# Fitting a minibinder to ribosomal protein eS24

The target, small ribosomal subunit protein eS24 from Thermoprotei, presents a chemically mixed site. Oily side chains lie among charged ones, so a binder must cover the former without leaving charges or backbone groups buried and unpaired.

Target sequence: MEAVKLEEIKENKLLGRKEVLLRIDHLGKGTPTRKEVREKVAEMLKTNIENVYVISIRTEYGSFISWAKVHVYDDPQRALQIEPKYIIERNTKEENEGK

Starting binder, 65 residues in three helices: GLSEEDFQEDKEKYKKLFEENPEEAEQLFKETIEYLEEEAEEDPEIKEVVDQYYNIYKEVKEELQ

Computed backbone of the complex, before any changes:
């Protein structure tokens, strides 16, 4: 787990979600995919992948460090109510490269 | 950008949220636009998406008035 660290967790009680900032060290590897980040966050927070939506992954130019912003919902139905369809699609099959 | 179907789906979803709890819906929209605008700084294609969500908000407010 030294490659992925939870830098911040903010609870948004109004929207029923946690807003998570991850720092990812991927020396010698490419930028992590949304799928990989979703799976890791679900594992780290011991929740269903259905509750997890990656908002952004940013890698600094010339760096092996990426920052991921992730929303983790208490209830998967709440996620579908709240997250814009654009984000939902990028986290499910329509953005998925070969998946 | 959003397909016409996705645009209408989100519009109806957000219209329902605004009817149920307008204060929470306003906060949701503010936060959603904020993070999409941050993404648009790095990806110009997302700028179209930001504009589409502003249009959803405008249409929702007009239909509820």
């Amino acid at each position: 787990m030294e490659a992925v660290k939870l830098e911040e967790i903010k609870e948004n009680k109004l929207l029923g979600r946690k807003e998570v900032l991850l720092r990812i060290d991927h020396l010698g590897k490419g930028t992590p995919t949304r799928k990989e980040v979703r799976e890791k966050v679900a594992e780290m927070l011991k929740t269903n992948i259905e509750n997890v939506y990656v908002i952004s992954i940013r890698t600094e130019y010339g760096s092996f460090i990426s920052w991921a912003k992730v929303h983790v919902y208490d209830d998967p139905q709440r996620a579908l109510q709240i997250e814009p369809k654009y984000i939902i699609e990028r986290n499910t099959k329509e953005e998925n490269e070969g998946k | 950008g959003l397909s016409e179907e996705d645009f209408q789906e989100d519009k109806e979803k957000y219209k329902k949220l605004f009817e149920e709890n307008p204060e929470e819906a306003e906060q949701l929209f503010k936060e959603t636009i904020e993070y999409l605008e941050e993404e648009a700084e790095e990806d110009p294609e997302i700028k179209e998406v930001v504009d589409q969500y502003y249009n959803i908000y405008k249409e929702v407010k007009e239909e509820l008035q």

All structures and outcomes here are computed, not measured, and real binding may differ. Each variant makes one swap in the working design, the best binder up to that point.

## 1. Leu36 to Val

Might the Leu36 to Val variant be expected to bind more poorly?

Result: Yes, much poorer binding is expected. Leu36, on the binder's second helix, rests against target Tyr86. With valine, the binder cannot be reliably placed. The shorter, branched side chain may fit that ring less well.

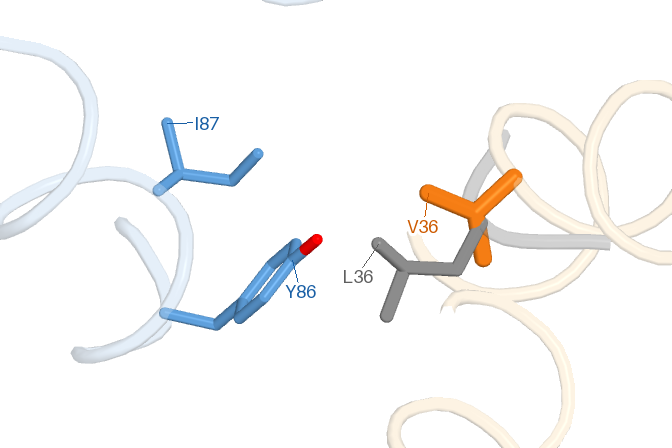
Leu36 to Val laid onto the earlier pose near Tyr86 and Ile87, with the old side chain gray, the new one orange and target residues blue. In every panel, a dashed line is a polar contact in that particular model; the text counts only contacts that most of the models share.

## 2. Ile46 to Val

Does Ile46 to Val give the target a stronger partner?

Result: No, a roughly equivalent one is predicted, and Ile46 stays. This third-helix residue only grazes target Tyr86 and Arg90, and valine still brushes Tyr86. So marginal a contact probably has little to lose.

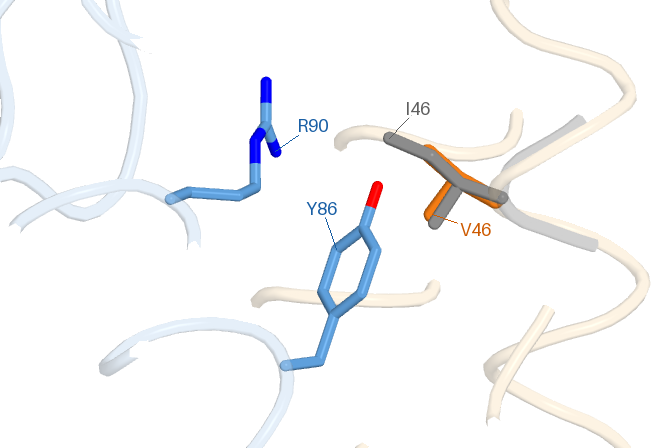
Ile46 to Val beside target Tyr86 and Arg90.

## 3. Tyr53 to Arg

Does Tyr53 to Arg improve complementarity at the interface?

Result: No, predicted binding worsens sharply. From the third helix, Tyr53 lies against target Pro84 and Tyr86 and hydrogen-bonds to the backbone of Lys85 and Tyr86. Arginine leaves no trustworthy binding arrangement, perhaps because a flexible, charged chain cannot replace a flat ring with a fixed hydroxyl.

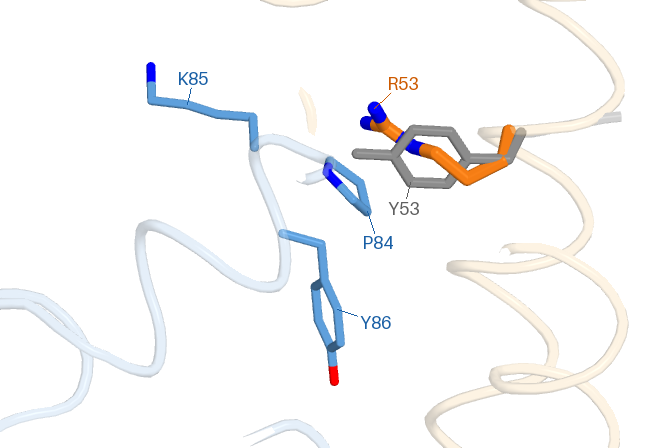
Tyr53 to Arg laid onto the earlier pose, with target Pro84, Lys85 and Tyr86.

## 4. Leu28 to Tyr

Is Leu28 to Tyr a gain-of-affinity swap?

Result: No, it reduces predicted affinity. Leu28, on the second helix, bridges target Leu15 and Ile82. Tyrosine keeps Ile82, bonds to its backbone and reaches Pro84, but gives up Leu15. A compact, oily side chain seems to suit this patch better, despite the added hydrogen bond.

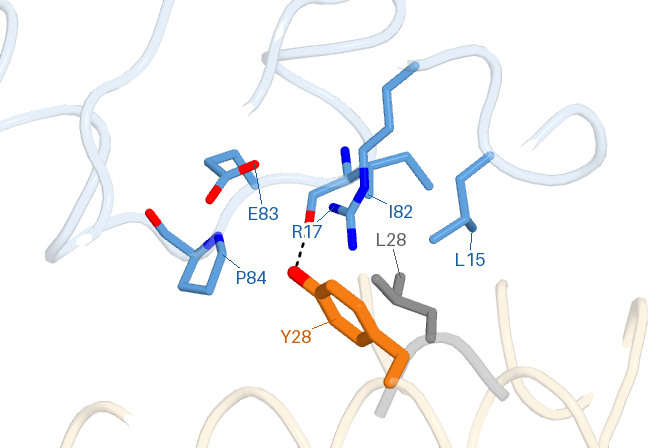
Leu28 to Tyr among target Leu15, Arg17, Ile82, Glu83 and Pro84.

## 5. Glu38 to Tyr

Should the Glu38 to Tyr variant bind more poorly?

Result: Yes, poorer binding is expected. Glu38, on the second helix, forms a salt bridge with target Lys69 and a backbone hydrogen bond with Arg58. Tyrosine finds no lasting contact, and the binder docks differently. An acid is probably the better match for these basic neighbors.

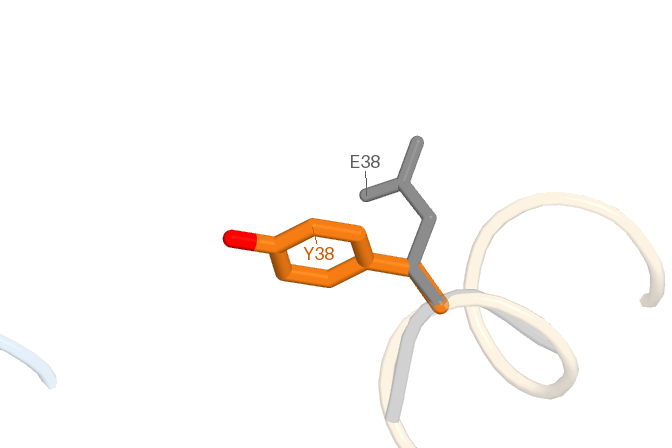
Glu38 to Tyr with the old binder laid onto the new pose, where no target residue is near enough to draw.

## 6. Tyr35 to Phe

Would the target find a stronger partner with Tyr35 to Phe?

Result: No, a weaker one is predicted. Tyr35, on the second helix, touches target Ile55, His71, Pro84 and Ile87 and hydrogen-bonds to Glu83. Phenylalanine, lacking the hydroxyl, retains only the two isoleucines. The loss may reflect reduced packing as much as the missing bond.

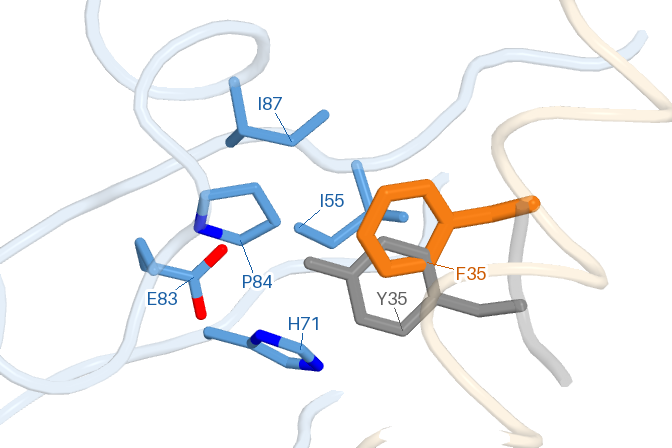
Tyr35 to Phe with target Ile55, His71, Glu83, Pro84 and Ile87.

## 7. Tyr14 to Val

Does Tyr14 to Val make the two surfaces more complementary?

Result: No, modelled binding worsens. Binder Tyr14, on the first helix, skims the target from Gln81 to Pro84. With valine the binder sits differently, and this position meets target Leu14 instead. Tyrosine may help set the orientation despite its light touch.

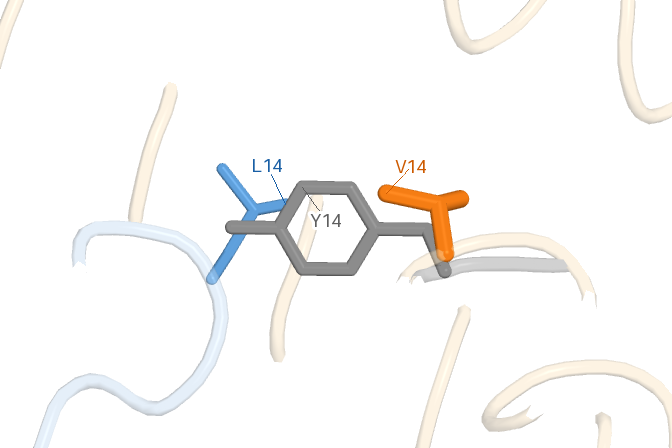
Tyr14 to Val near target Leu14, with the old binder laid onto the new pose.

## 8. Thr32 to Ile

Is Thr32 to Ile a swap that gains affinity?

Result: Yes, predicted affinity improves, and this becomes the working design. Both side chains contact target Pro84 from the second helix, but isoleucine offers more hydrocarbon and no hydroxyl, which plausibly suits the proline ring. Binder Tyr14 also gains a hydrogen bond to the backbone of target Glu83. Binder Tyr35 loses its Glu83 bond and Pro84 contact, so neither appears essential.

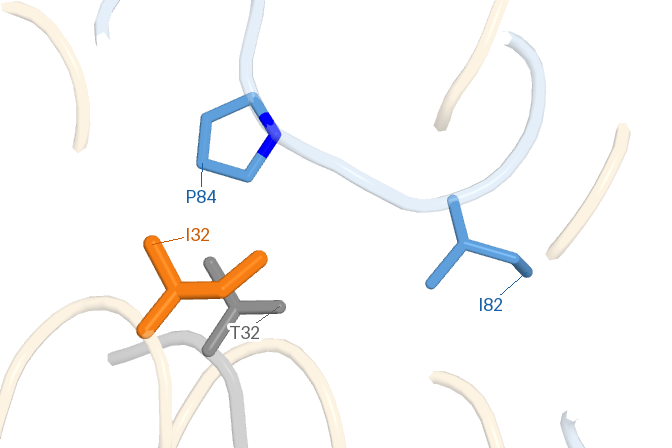
Thr32 to Ile beside target Ile82 and Pro84.

## 9. Tyr35 to Lys

Might Tyr35 to Lys be expected to weaken binding?

Result: Yes, far poorer binding is expected. Tyr35 now covers target Ile55 and Ile87, whereas lysine hardly reaches Ile55. New contacts form elsewhere, but the salt bridge from binder Glu38 to target Lys69 goes. A charged chain is probably a poor cover for these isoleucines.

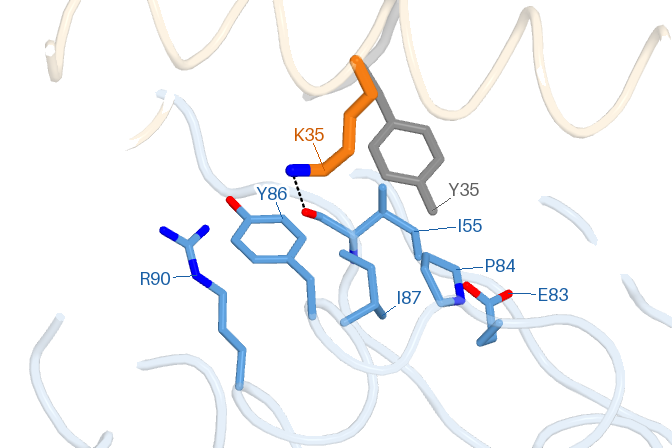
Tyr35 to Lys with target Ile55, Glu83, Pro84, Tyr86, Ile87 and Arg90.

## 10. Tyr53 to His

Does Tyr53 to His offer the target a stronger partner?

Result: No, a weaker one is predicted. Histidine still meets target Pro84 but loses the Tyr86 packing and both backbone hydrogen bonds. Binder Tyr14 loses its backbone bonds to the target too. Together with the arginine variant, this suggests that position 53 needs both tyrosine's ring and its reach.

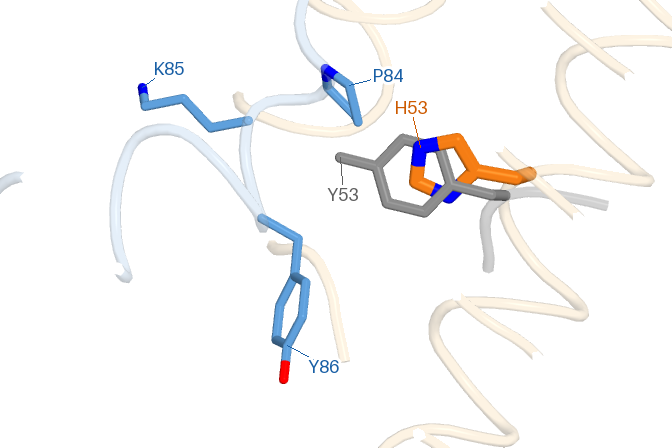
Tyr53 to His beside target Pro84, Lys85 and Tyr86.

## 11. Tyr14 to Ala

Does Tyr14 to Ala improve the fit to the target?

Result: No, predicted binding worsens greatly. In the working design, binder Tyr14 leans on target Pro84 and hydrogen-bonds to the backbone of Ile82 and Glu83. Alanine has neither ring nor hydroxyl, which may be why no dependable complex emerges.

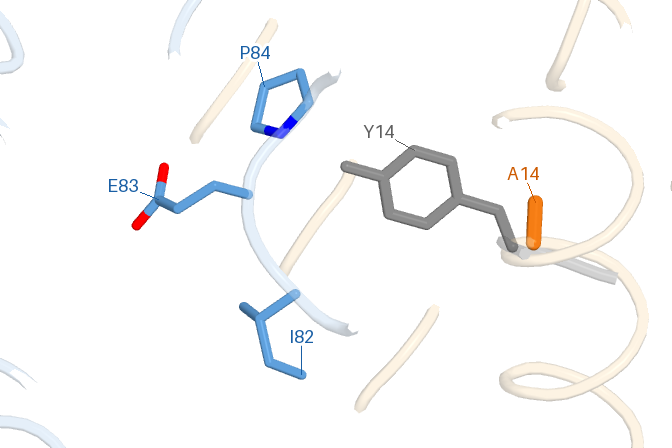
Tyr14 to Ala laid onto the earlier pose, with target Ile82, Glu83 and Pro84.

## 12. Lys13 to Leu

Is Lys13 to Leu a gain-of-affinity swap?

Result: No, it cuts predicted affinity sharply. Lys13, on the first helix, touches target Gln81 and hydrogen-bonds to the backbone of Leu80 and Glu83. Leucine keeps only Gln81, and binder Tyr14 loses its backbone bonds as well. Lysine's amino group likely satisfies carbonyl oxygens that hydrocarbon cannot.

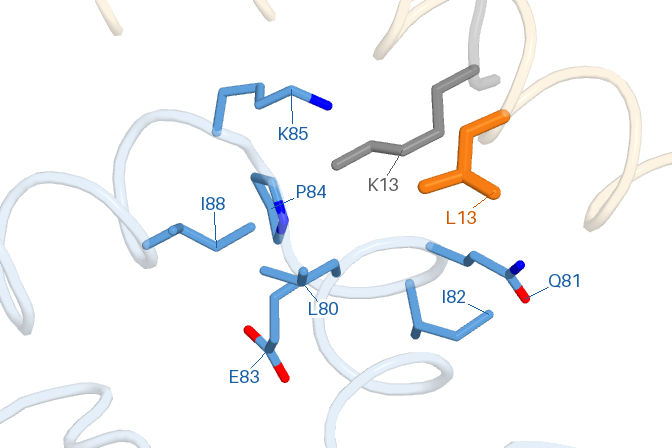
Lys13 to Leu with target Leu80 through Lys85 and Ile88.

## 13. Tyr14 to Trp

Should poorer binding be expected from Tyr14 to Trp?

Result: Yes, poorer binding is expected. Tryptophan holds none of tyrosine's contacts with target Ile82, Glu83 and Pro84. The binder shifts, and its Lys13 loses the bond to target Glu83. Since smaller and larger replacements both fare worse, tyrosine's particular shape and hydroxyl seem to matter.

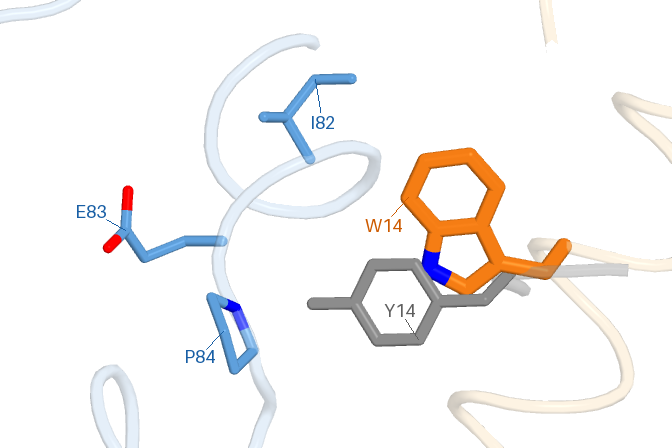
Tyr14 to Trp near target Ile82, Glu83 and Pro84.

## 14. Glu24 to Met

Does Glu24 to Met make a stronger partner for the target?

Result: Yes, a stronger one is predicted, and it becomes the working design. Glu24, on the second helix, lies against target Leu14, while methionine reaches both Leu14 and Leu15. Trading a charge for a flexible, oily chain plausibly suits these loop leucines, even though the salt bridge from binder Glu39 to target Arg34 is lost.

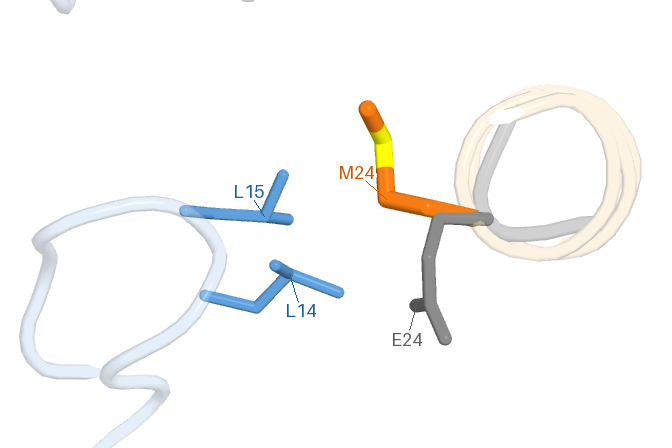
Glu24 to Met beside target Leu14 and Leu15.

## 15. Lys13 to His

Does Lys13 to His improve complementarity with the target?

Result: No, computed binding is much worse. Histidine preserves the contact with target Gln81 and the bond to the Leu80 backbone, but misses the Glu83 backbone. Leucine loses that bond too, suggesting that lysine's length and charge are needed to engage both sites.

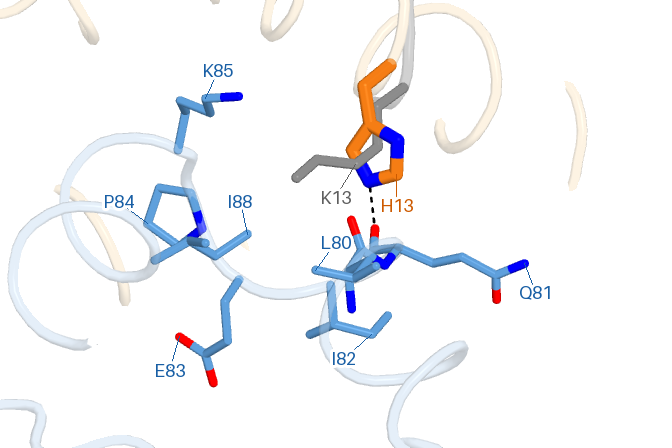
Lys13 to His with target Leu80 through Lys85 and Ile88.

## 16. Leu36 to Val

Does Leu36 to Val gain affinity now that the binder carries Ile32 and Met24?

Result: No, it reduces predicted affinity, so Leu36 stays. This time valine still touches target Tyr86, while the salt bridge from binder Glu38 to target Lys69 disappears. The contacts do not fully explain the drop, though both attempts favor leucine's longer reach.

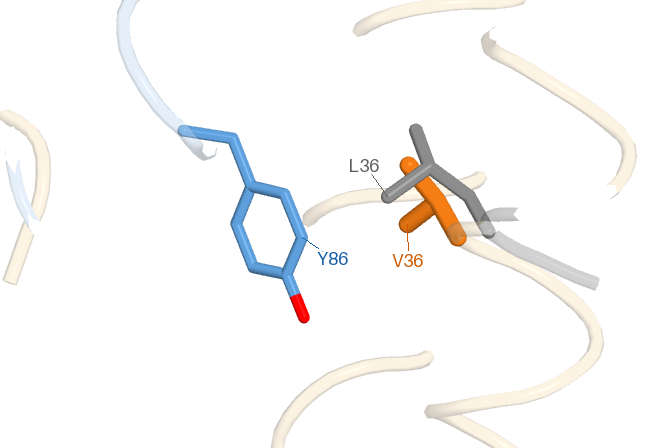
Leu36 to Val beside target Tyr86.

## What the predictions favor

The best design carries Thr32 to Ile and Glu24 to Met. It is predicted to bind far better than the starting binder, with a confidently modelled interface.

Final sequence: GLSEEDFQEDKEKYKKLFEENPEMAEQLFKEIIEYLEEEAEEDPEIKEVVDQYYNIYKEVKEELQ

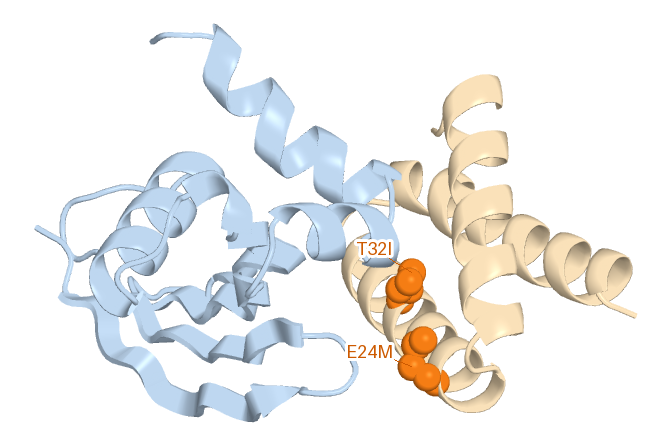
The final complex, with the target pale blue, the binder pale orange and the changed side chains as orange spheres.

The predictions favor a binder that grips the target from Leu80 to Ile87, pairing with its backbone as well as covering its side chains. Three binder residues supply key backbone bonds: Lys13 to target Leu80 and Glu83, Tyr14 to target Ile82, and Tyr53 to target Lys85 and Tyr86. No replacement tried matches any of them.

Around these, the model prefers well-fitted nonpolar surfaces. Binder Met24 covers target Leu14 and Leu15, Leu28 meets target Ile82, Ile32 meets target Pro84, Tyr35 covers target Ile55 and Ile87, and Leu36 meets target Tyr86. Binder acids pair with the target's Arg17, Arg58, Lys69, Lys85 and Arg90, although among those acids only Glu38 is tested.

Binder position 46 tolerates valine. The changes to avoid are putting a charge in place of Tyr35 or Tyr53, shortening Leu36, placing tyrosine at 28 or 38, and disturbing the side chains that reach the target's backbone.